Reshaping a nanobody against a Vibrio HD domain protein

The starting design is a 125-residue nanobody whose three binding loops, CDR1 to CDR3, rest against helices and neighbouring loops of an HD domain-containing protein from Vibrio.

Target: MAIYSIASACHRNQKFEDERYINHLSRVSKKVAAVFRTDDKDANYLLHDIAWLKDVFVMTGCSIETINSRLSRYHLYDRMMEALEAISQKQGEQDSDYFERCSRNPIALKVKIAETMVKVEERIMYQDIGMAKFYTDRLNLLLSIYEEKQF

Starting design: QVQLVESGGGSVQAGGSLRLSCAASGSTLDILVYGWFRQAPGKEREGVAALLTLNGRTYYADSVKGRFTVSLDNAKNTVYLQMNSLKPEDTALYYCAASFRLPQRRSDPSEYDYWGQGTQVTVSA

Predicted structure:
């Protein structure tokens, strides 16, 4: 699939602990599908795509032009790019401002929640209790925001 | 596949306490949220309490906040509802529910995939 190929190419030199970064993205993709699957097929496609692409703009040298050239003909392209922009924390953006901005996009918020759940699990697996606590606190904040939204 | 079996219901005087249990079996590692619901005769089923399994985050309906406590024993795959300071208005059939998905509203019964058969709680004045 084109989305996986883009994510794999963009992250090819990146690691998550002692494994490829793409393995982290795979866990997020599986988590978002398990936690937020719905009858809306387009929403399900967007959740999947954003889970794979969430870090390309903030962690890689891959450009918007690369994304645009490969995906501009998808019928969900505009919604995908809106969600990608929403989930990509800007340089210098404080976390509270970022969560507020991210939360305005339902796809981005759901992927951020799933990612945060995965990060709690990963930190527990690596016995990093301090960071597990940090991501648990972030998860509780994101869940509070989610519960207040009307999607 | 998840099966849920409630127990611990019964009759109690107002001001008393009861502890409900919900034993879960089957694919219990996949359960993301447990919920407690209740239904009085002639009323719709309403959410009472819920617990997110990942980090223990809880929800309580306003009518029971401060009086009821939900908890999970992971070793026994058993969820509990401790009900204190019971009132006649708490009289209902109480249901345990579970979901593999994150509900938008943890009080919404339509967001839960698995249900027990219920246990009766009767609180006399």
């Amino acid at each position: 699939m084109a989305i996986y190929s883009i994510a794999s190419a963009c992250h090819r030199n990146q690691k998550f602990e002692d494994e490829r970064y793409i393995n982290h993205l795979s866990r997020v993709s599986k988590k978002v599908a398990a936690v937020f699957r719905t009858d809306d097929k387009d929403a399900n496609y967007l959740l999947h795509d954003i889970a794979w692409l969430k870090d390309v703009f903030v962690m890689t040298g891959c450009s918007i032009e690369t994304i645009n050239s490969r995906l501009s003909r998808y019928h969900l392209y505009d919604r995908m790019m809106e969600a990608l922009e929403a989930i990509s924390q800007k340089q210098g953006e404080q976390d509270s401002d970022y969560f507020e901005r991210c939360s305005r996009n339902p796809i981005a918020l759901k992927v951020k929640i799933a990612e945060t759940m995965v990060k709690v699990e990963e930190r527990i697996m690596y016995q990093d209790i301090g960071m597990a606590k940090f991501y648990t606190d972030r998860l509780n904040l994101l869940l509070s925001i989610y519960e207040e939204k009307q999607f | 596949q998840v099966q849920l079996v409630e127990s611990g219901g019964g009759s109690v005087q107002a001001g008393g306490s009861l502890r409900l249990s919900c034993a879960a079996s089957g694919s219990t590692l996949d359960i993301l949220v447990y919920g407690w619901f209740r239904q009085a005769p002639g009323k719709e089923r309403e959410g009472v309490a819920a617990l997110l399994t990942l980090n223990g985050r809880t929800y309580y309906a306003d009518s029971v906040k401060g009086r009821f406590t939900v908890s999970l024993d992971n070793a026994k795959n058993t969820v509990y509802l401790q009900m204190n300071s019971l009132k006649p208005e708490d009289t209902a059939l109480y249901y345990c529910a579970a979901s593999f998905r994150l509900p938008q509203r943890r009080s919404d019964p339509s967001e839960y995939d698995y249900w027990g058969q219920g246990t009766q709680v009767t609180v006399s004045a």

Numbering runs sequentially along each chain rather than by an antibody scheme, and residues are the nanobody's unless marked as the target's. Leu32, Arg101 and Leu102 gather around target Val35, while Gln104 lies against target Tyr146. Leu54 touches target Met117, Asn55 hydrogen-bonds to target Asn140, and Arg57 and Arg106 form salt bridges with target Glu147.

Every structure and outcome here is computed, and none is confirmed by experiment. Each step alters the template, meaning the best design so far.

1. Q: Tyr59 in CDR2 has no steady target contact. Does phenylalanine in place of Tyr59 enhance predicted affinity?
A: Yes, it does, and this variant becomes the template. Phe59 packs against target Glu147, while Leu102 shifts its packing from target Leu143 and Tyr146 to target Val35. Shedding the hydroxyl may let this surface settle closer.

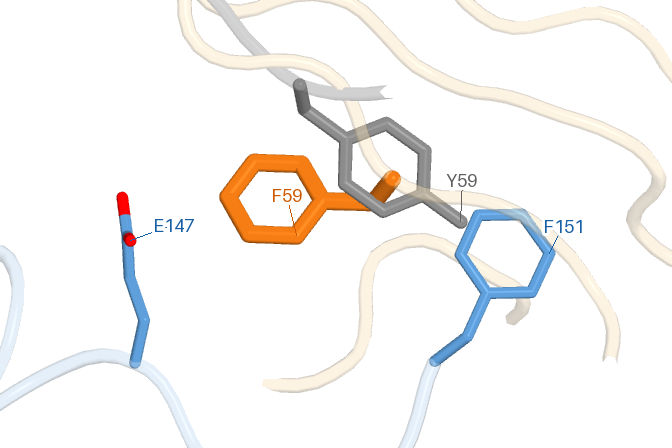
Phenylalanine (orange) in place of Tyr59 (gray), with target Glu147 and Phe151 (blue). Only one of the repeated predictions is pictured each time, with dashes for its possible hydrogen bonds; a bond that most other predictions lack is treated as absent in the text.

2. Q: Leu32 in CDR1 touches target Val35, and Leu102 in CDR3 touches target Val35 and Phe36. Would phenylalanine in place of Leu32, with valine in place of Leu102, help or hurt?
A: Hurt, and badly, in the prediction. No reliable binding arrangement emerges. The ring may crowd the site or valine may fall short, but their effects cannot be separated.

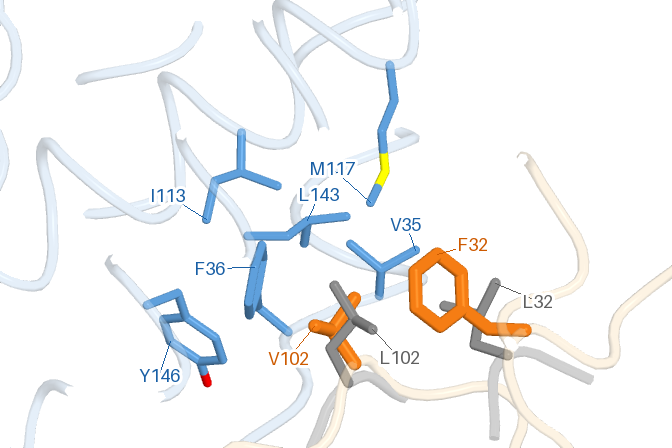
Phenylalanine in place of Leu32 and valine in place of Leu102, with target Val35, Phe36 and Tyr146.

3. Q: Arg106 in CDR3 now rests against target Glu147 and Phe151. Could lysine in place of Arg106 cost the binder some grip?
A: No, the predicted grip tightens greatly, and lysine joins the template. It keeps both contacts and forms a salt bridge with target Glu147. Target Glu148 gains a backbone hydrogen bond with Gln104 and a salt bridge with Arg105. The more compact charged tip probably seats the loop better.

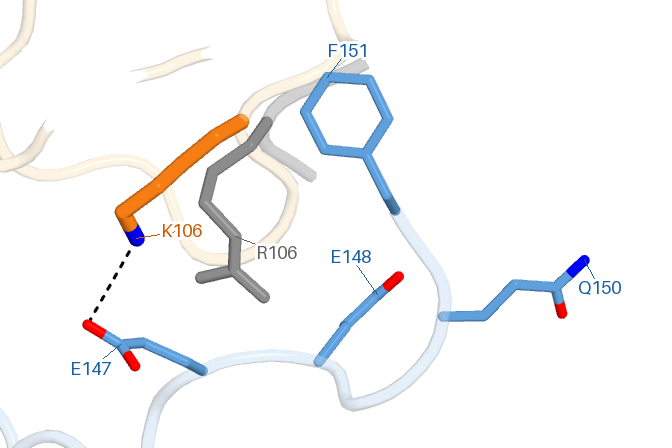
Lysine in place of Arg106, with target Glu147, Glu148 and Phe151.

4. Q: Leu54 in CDR2 touches target Met117, and Leu102 nestles among target Val35, Phe36, Leu143 and Tyr146. Does phenylalanine in place of Leu54, with glutamate in place of Leu102, enhance affinity?
A: No, predicted affinity is greatly diminished. The nanobody cannot be placed with confidence. Burying a charge among oily residues is a plausible cause, though the new ring may contribute.

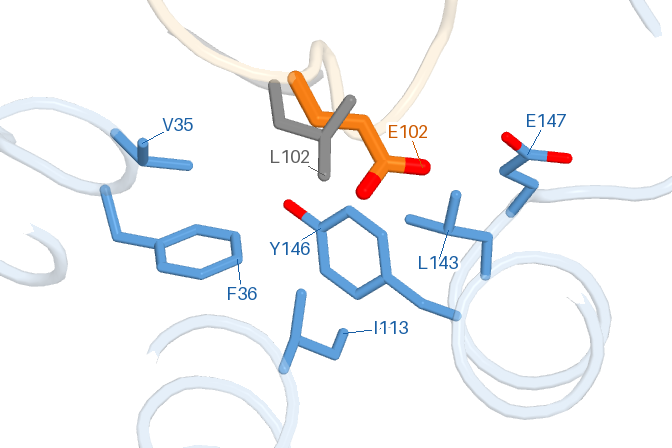
Glutamate in place of Leu102, overlaid on the template's pose, with target Val35, Phe36, Leu143 and Tyr146.

5. Q: Ser107 in CDR3 touches target Phe151 and hydrogen-bonds to its backbone. Would aspartate in place of Ser107 help or hurt?
A: It is predicted to hurt. The packing survives, but that hydrogen bond goes, as do the links from Gln104 and Arg105 to target Glu148. A negative charge may be unwelcome beside this acidic stretch.

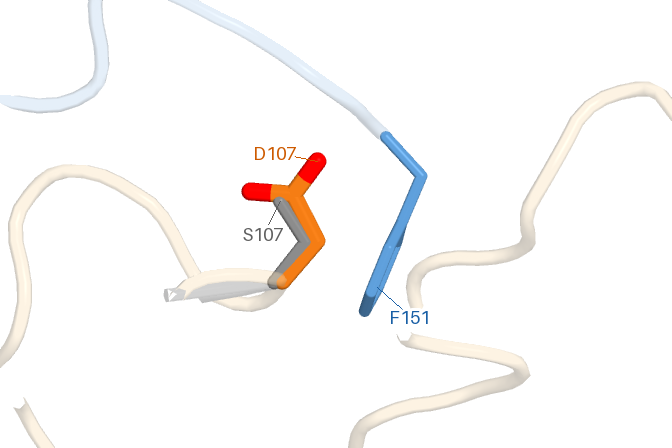
Aspartate in place of Ser107, with target Phe151.

6. Q: Asn55 in CDR2 hydrogen-bonds to target Asn140. Could tyrosine in place of Asn55 cost some grip?
A: Yes, the modelled grip loosens sharply. Tyrosine trades that bond for packing against target Met117, Leu139 and Leu143. Meanwhile Leu54 leaves target Met117, and Ala50 and Phe59 leave target Phe151. In these surroundings, the ring seems to displace its neighbours.

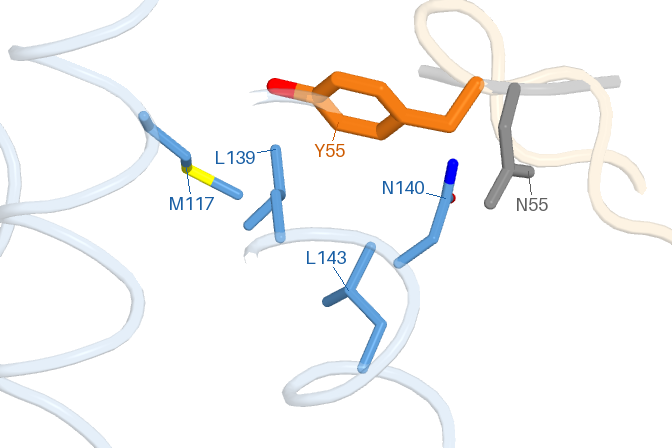
Tyrosine in place of Asn55, with target Met117, Leu139, Asn140 and Leu143.

7. Q: Asp30 in CDR1 makes no lasting contact with the target. Does asparagine in place of Asp30 enhance affinity?
A: No, predicted affinity is comparable, and the template stands. Asparagine finds no partner either, so the position is probably too remote for its charge to matter.

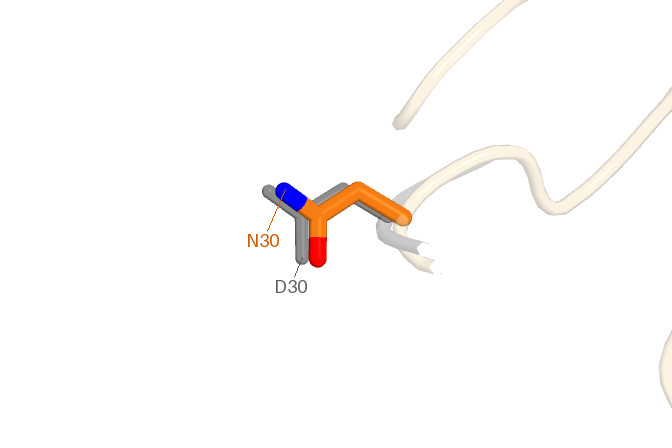
Asparagine in place of Asp30, with no target residue near enough to draw.

8. Q: Leu52 in CDR2 grazes target Leu143 and Glu147, and Asn55 bonds to target Asn140. Would glycine in place of Leu52, with tyrosine in place of Asn55, help or hurt?
A: Help, by the prediction, and both enter the template. Gly52 has no steady contact, but Tyr55 lies along target Thr136, Leu139, Asn140 and Leu143, hydrogen-bonding to the backbone of target Thr136 and Asn140. Arg57 gains a bond to target Asn140, and Leu102 takes over target Met117 from Leu54. Since tyrosine alone does badly on the same template, glycine probably supplies the room or flexibility the ring needs.

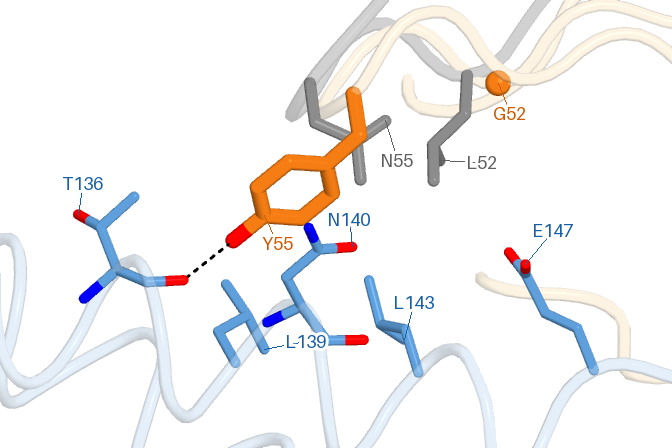
Glycine in place of Leu52 and tyrosine in place of Asn55, with target Thr136, Leu139, Asn140 and Leu143.

9. Q: Arg101 in CDR3 leans on target Val35 and Arg37, bringing like charges together. Could glutamate in place of Arg101 cost some grip?
A: Yes, the predicted grip loosens drastically. No trustworthy complex appears, although opposite charges ought to attract, and the contacts do not explain why. One possibility is interference with Asp113, which already pairs with target Arg37.

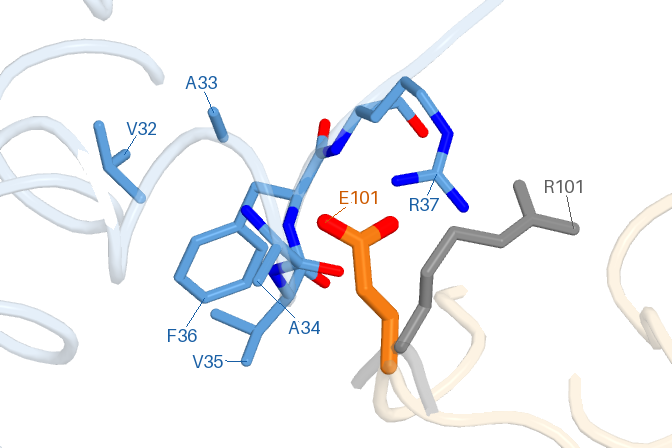
Glutamate in place of Arg101, overlaid on the template's pose, with target Val35 and Arg37.

10. Q: Phe59 now rests on target Phe151, while Phe100 in CDR3 brushes target Ala34 and Val35. Does isoleucine in place of Phe59, with tyrosine in place of Phe100, enhance affinity?
A: No, computed affinity is comparable, and neither replacement is kept. Both new residues reproduce the old contacts, suggesting that position 59 need not be aromatic.

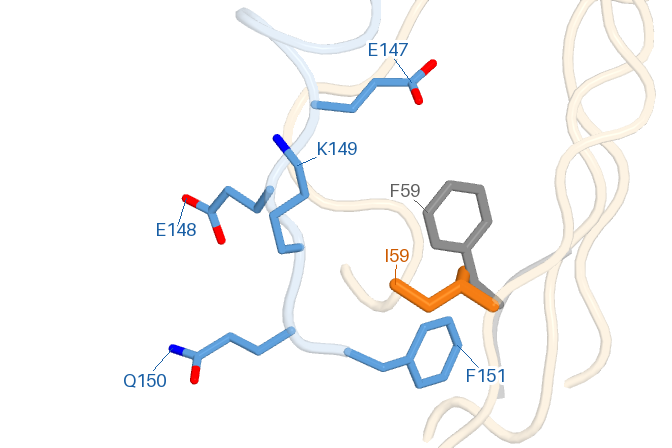
Isoleucine in place of Phe59, with target Glu147 and Phe151.

11. Q: Leu54 skims target Met117, Leu139 and Leu143, while Gln104 in CDR3 packs against target Tyr146 and hydrogen-bonds to target Tyr146 and Glu148. Would isoleucine in place of Leu54, with proline in place of Gln104, help or hurt?
A: The pair is predicted to hurt severely. Ile54 meets target Leu143, but Pro104 loses the hydrogen bonds and hardly reaches target Tyr146, and Tyr55 leaves target Leu139. Proline lacks both a backbone NH and glutamine's amide, which makes it a suspect, though isoleucine may share the blame.

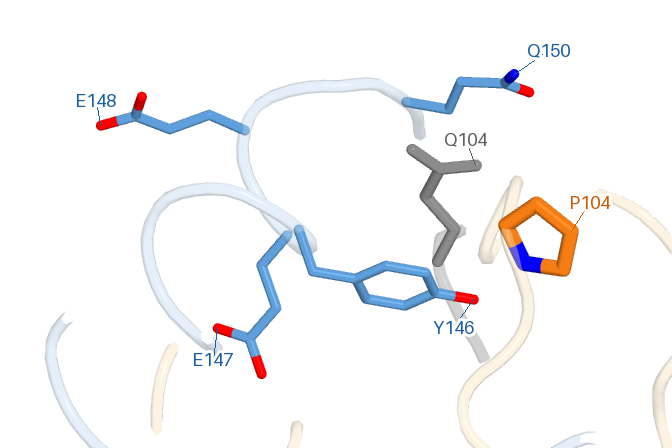
Proline in place of Gln104, with target Tyr146 and Glu148.

12. Q: Arg57 in CDR2 hydrogen-bonds to target Asn140 and forms a salt bridge with target Glu147. Could leucine in place of Arg57 cost some grip?
A: Yes, the modelled grip becomes far looser. Leucine holds nothing steadily, Tyr55 loses target Leu139, and Gln104 loses a backbone bond to target Tyr146. Spanning these polar partners apparently takes length and positive charge.

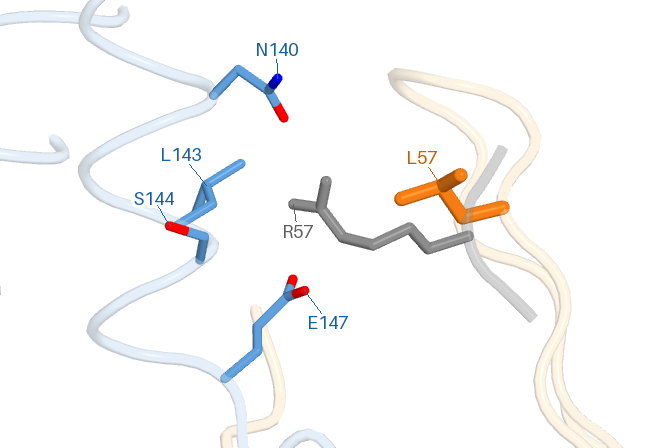
Leucine in place of Arg57, with target Asn140 and Glu147.

13. Q: Leu54 only lightly touches target Met117, Leu139 and Leu143. Does asparagine in place of Leu54 enhance affinity?
A: No, predicted affinity is much diminished. Asn54 packs against target Leu143, but Tyr55 loses target Leu139 and Leu143, along with its bond to the backbone of target Asn140. Leucine may serve mainly as a nonpolar support that positions the tyrosine.

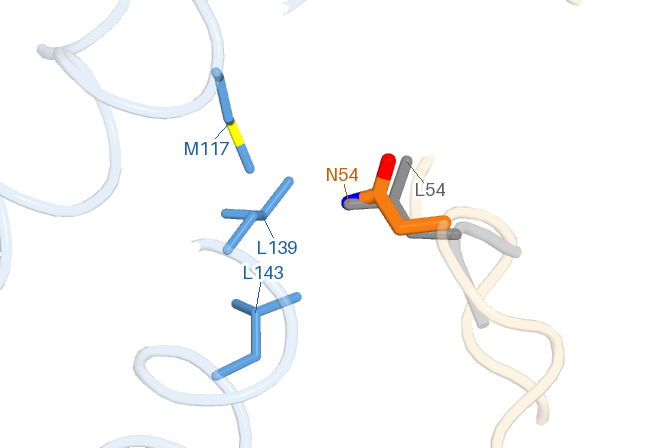
Asparagine in place of Leu54, with target Met117, Leu139 and Leu143.

14. Q: Phe59 lies against target Phe151, and Phe100 just reaches target Ala34 and Val35. Would glycine in place of Phe59, with serine in place of Phe100, help or hurt?
A: Neither, really, in the prediction, so the template stays. Both small residues make glancing contact with the same partners. Neither ring seems essential here, so step 1 may owe more to losing the hydroxyl than to ring packing.

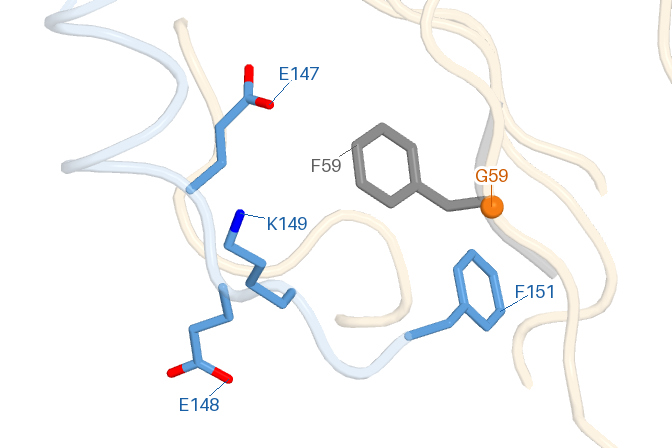
Glycine in place of Phe59, with target Glu147 and Phe151.

15. Q: Lys106 forms a salt bridge with target Glu147. Could leucine in place of Lys106 cost some grip?
A: Yes, the predicted grip loosens. Leucine packs against target Gln150 and Phe151 and makes a backbone bond with the former. However, the salt bridge disappears, and Gln104 loses its packing and a hydrogen bond at target Tyr146. The new contacts apparently cannot repay those losses.

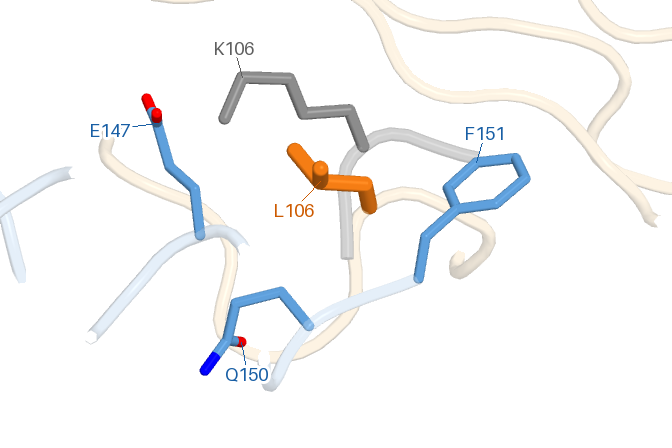
Leucine in place of Lys106, with target Glu147, Gln150 and Phe151.

16. Q: Ser107 sits against target Phe151. Does tyrosine in place of Ser107 enhance affinity?
A: No, computed affinity is diminished. Tyrosine finds no stable partner, and Ala50, Phe59 and framework Ala61 all lose target Phe151. The bulky ring probably disrupts the niche holding that residue.

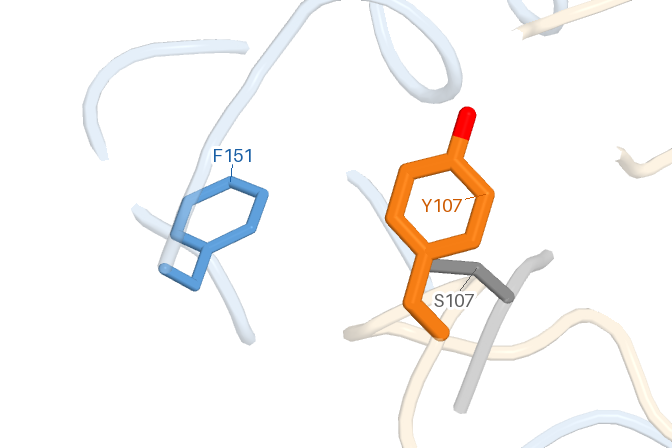
Tyrosine in place of Ser107, with target Phe151.

17. Q: Arg101 contacts target Val35 and the similarly charged target Arg37. Would threonine in place of Arg101 help or hurt?
A: Neither, really: predicted binding is about the same, and arginine stays. Threonine keeps both contacts without the repulsion. This suggests that the trouble in step 9 comes from introducing glutamate rather than losing arginine.

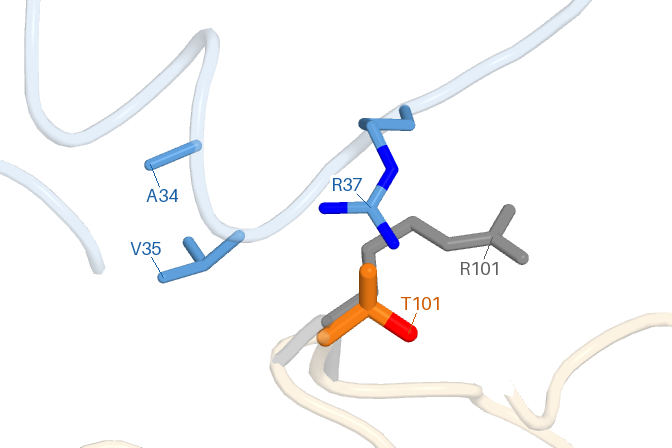
Threonine in place of Arg101, with target Ala34, Val35 and Arg37.

The best design is the template from step 8, predicted to bind far better than the start, with a confidently modelled interface. It carries glycine in place of Leu52, tyrosine in place of Asn55, phenylalanine in place of Tyr59 and lysine in place of Arg106.

Final design: QVQLVESGGGSVQAGGSLRLSCAASGSTLDILVYGWFRQAPGKEREGVAALGTLYGRTFYADSVKGRFTVSLDNAKNTVYLQMNSLKPEDTALYYCAASFRLPQRKSDPSEYDYWGQGTQVTVSA

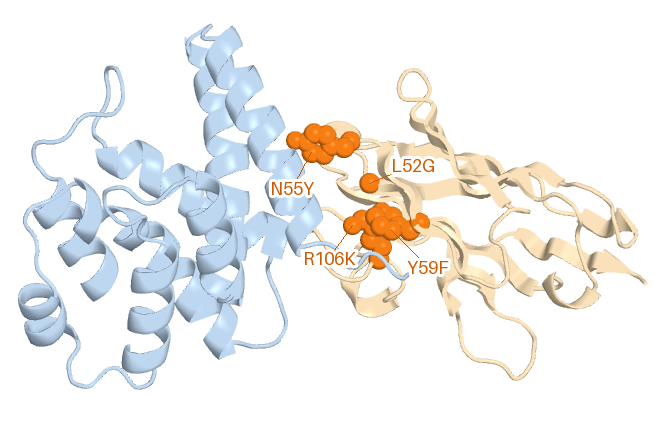
The final complex, with the target pale blue, the nanobody pale orange and side chains that differ from the start as orange spheres.

What does this target want from a binder? Along the helix bearing target Thr136 to Leu143, the predictions favor Tyr55, provided Gly52 accompanies it, with nonpolar Leu54 alongside. At target Glu147 they favor positive charges: arginine at position 57, and lysine over arginine or leucine at 106. They also favor keeping Leu102 in the oily patch around target Val35 and Phe36, and Gln104 bonded to the target backbone, although both are changed only in paired replacements. Beside target Phe151, small, neutral Ser107 fares best.

Nanobody positions 30, 59 and 100 appear tolerant, and 101 accepts threonine. The predictions argue against acidic residues at 101 or 107, bulk at 107, polar asparagine at 54, and trading either salt bridge with target Glu147 for a nonpolar side chain.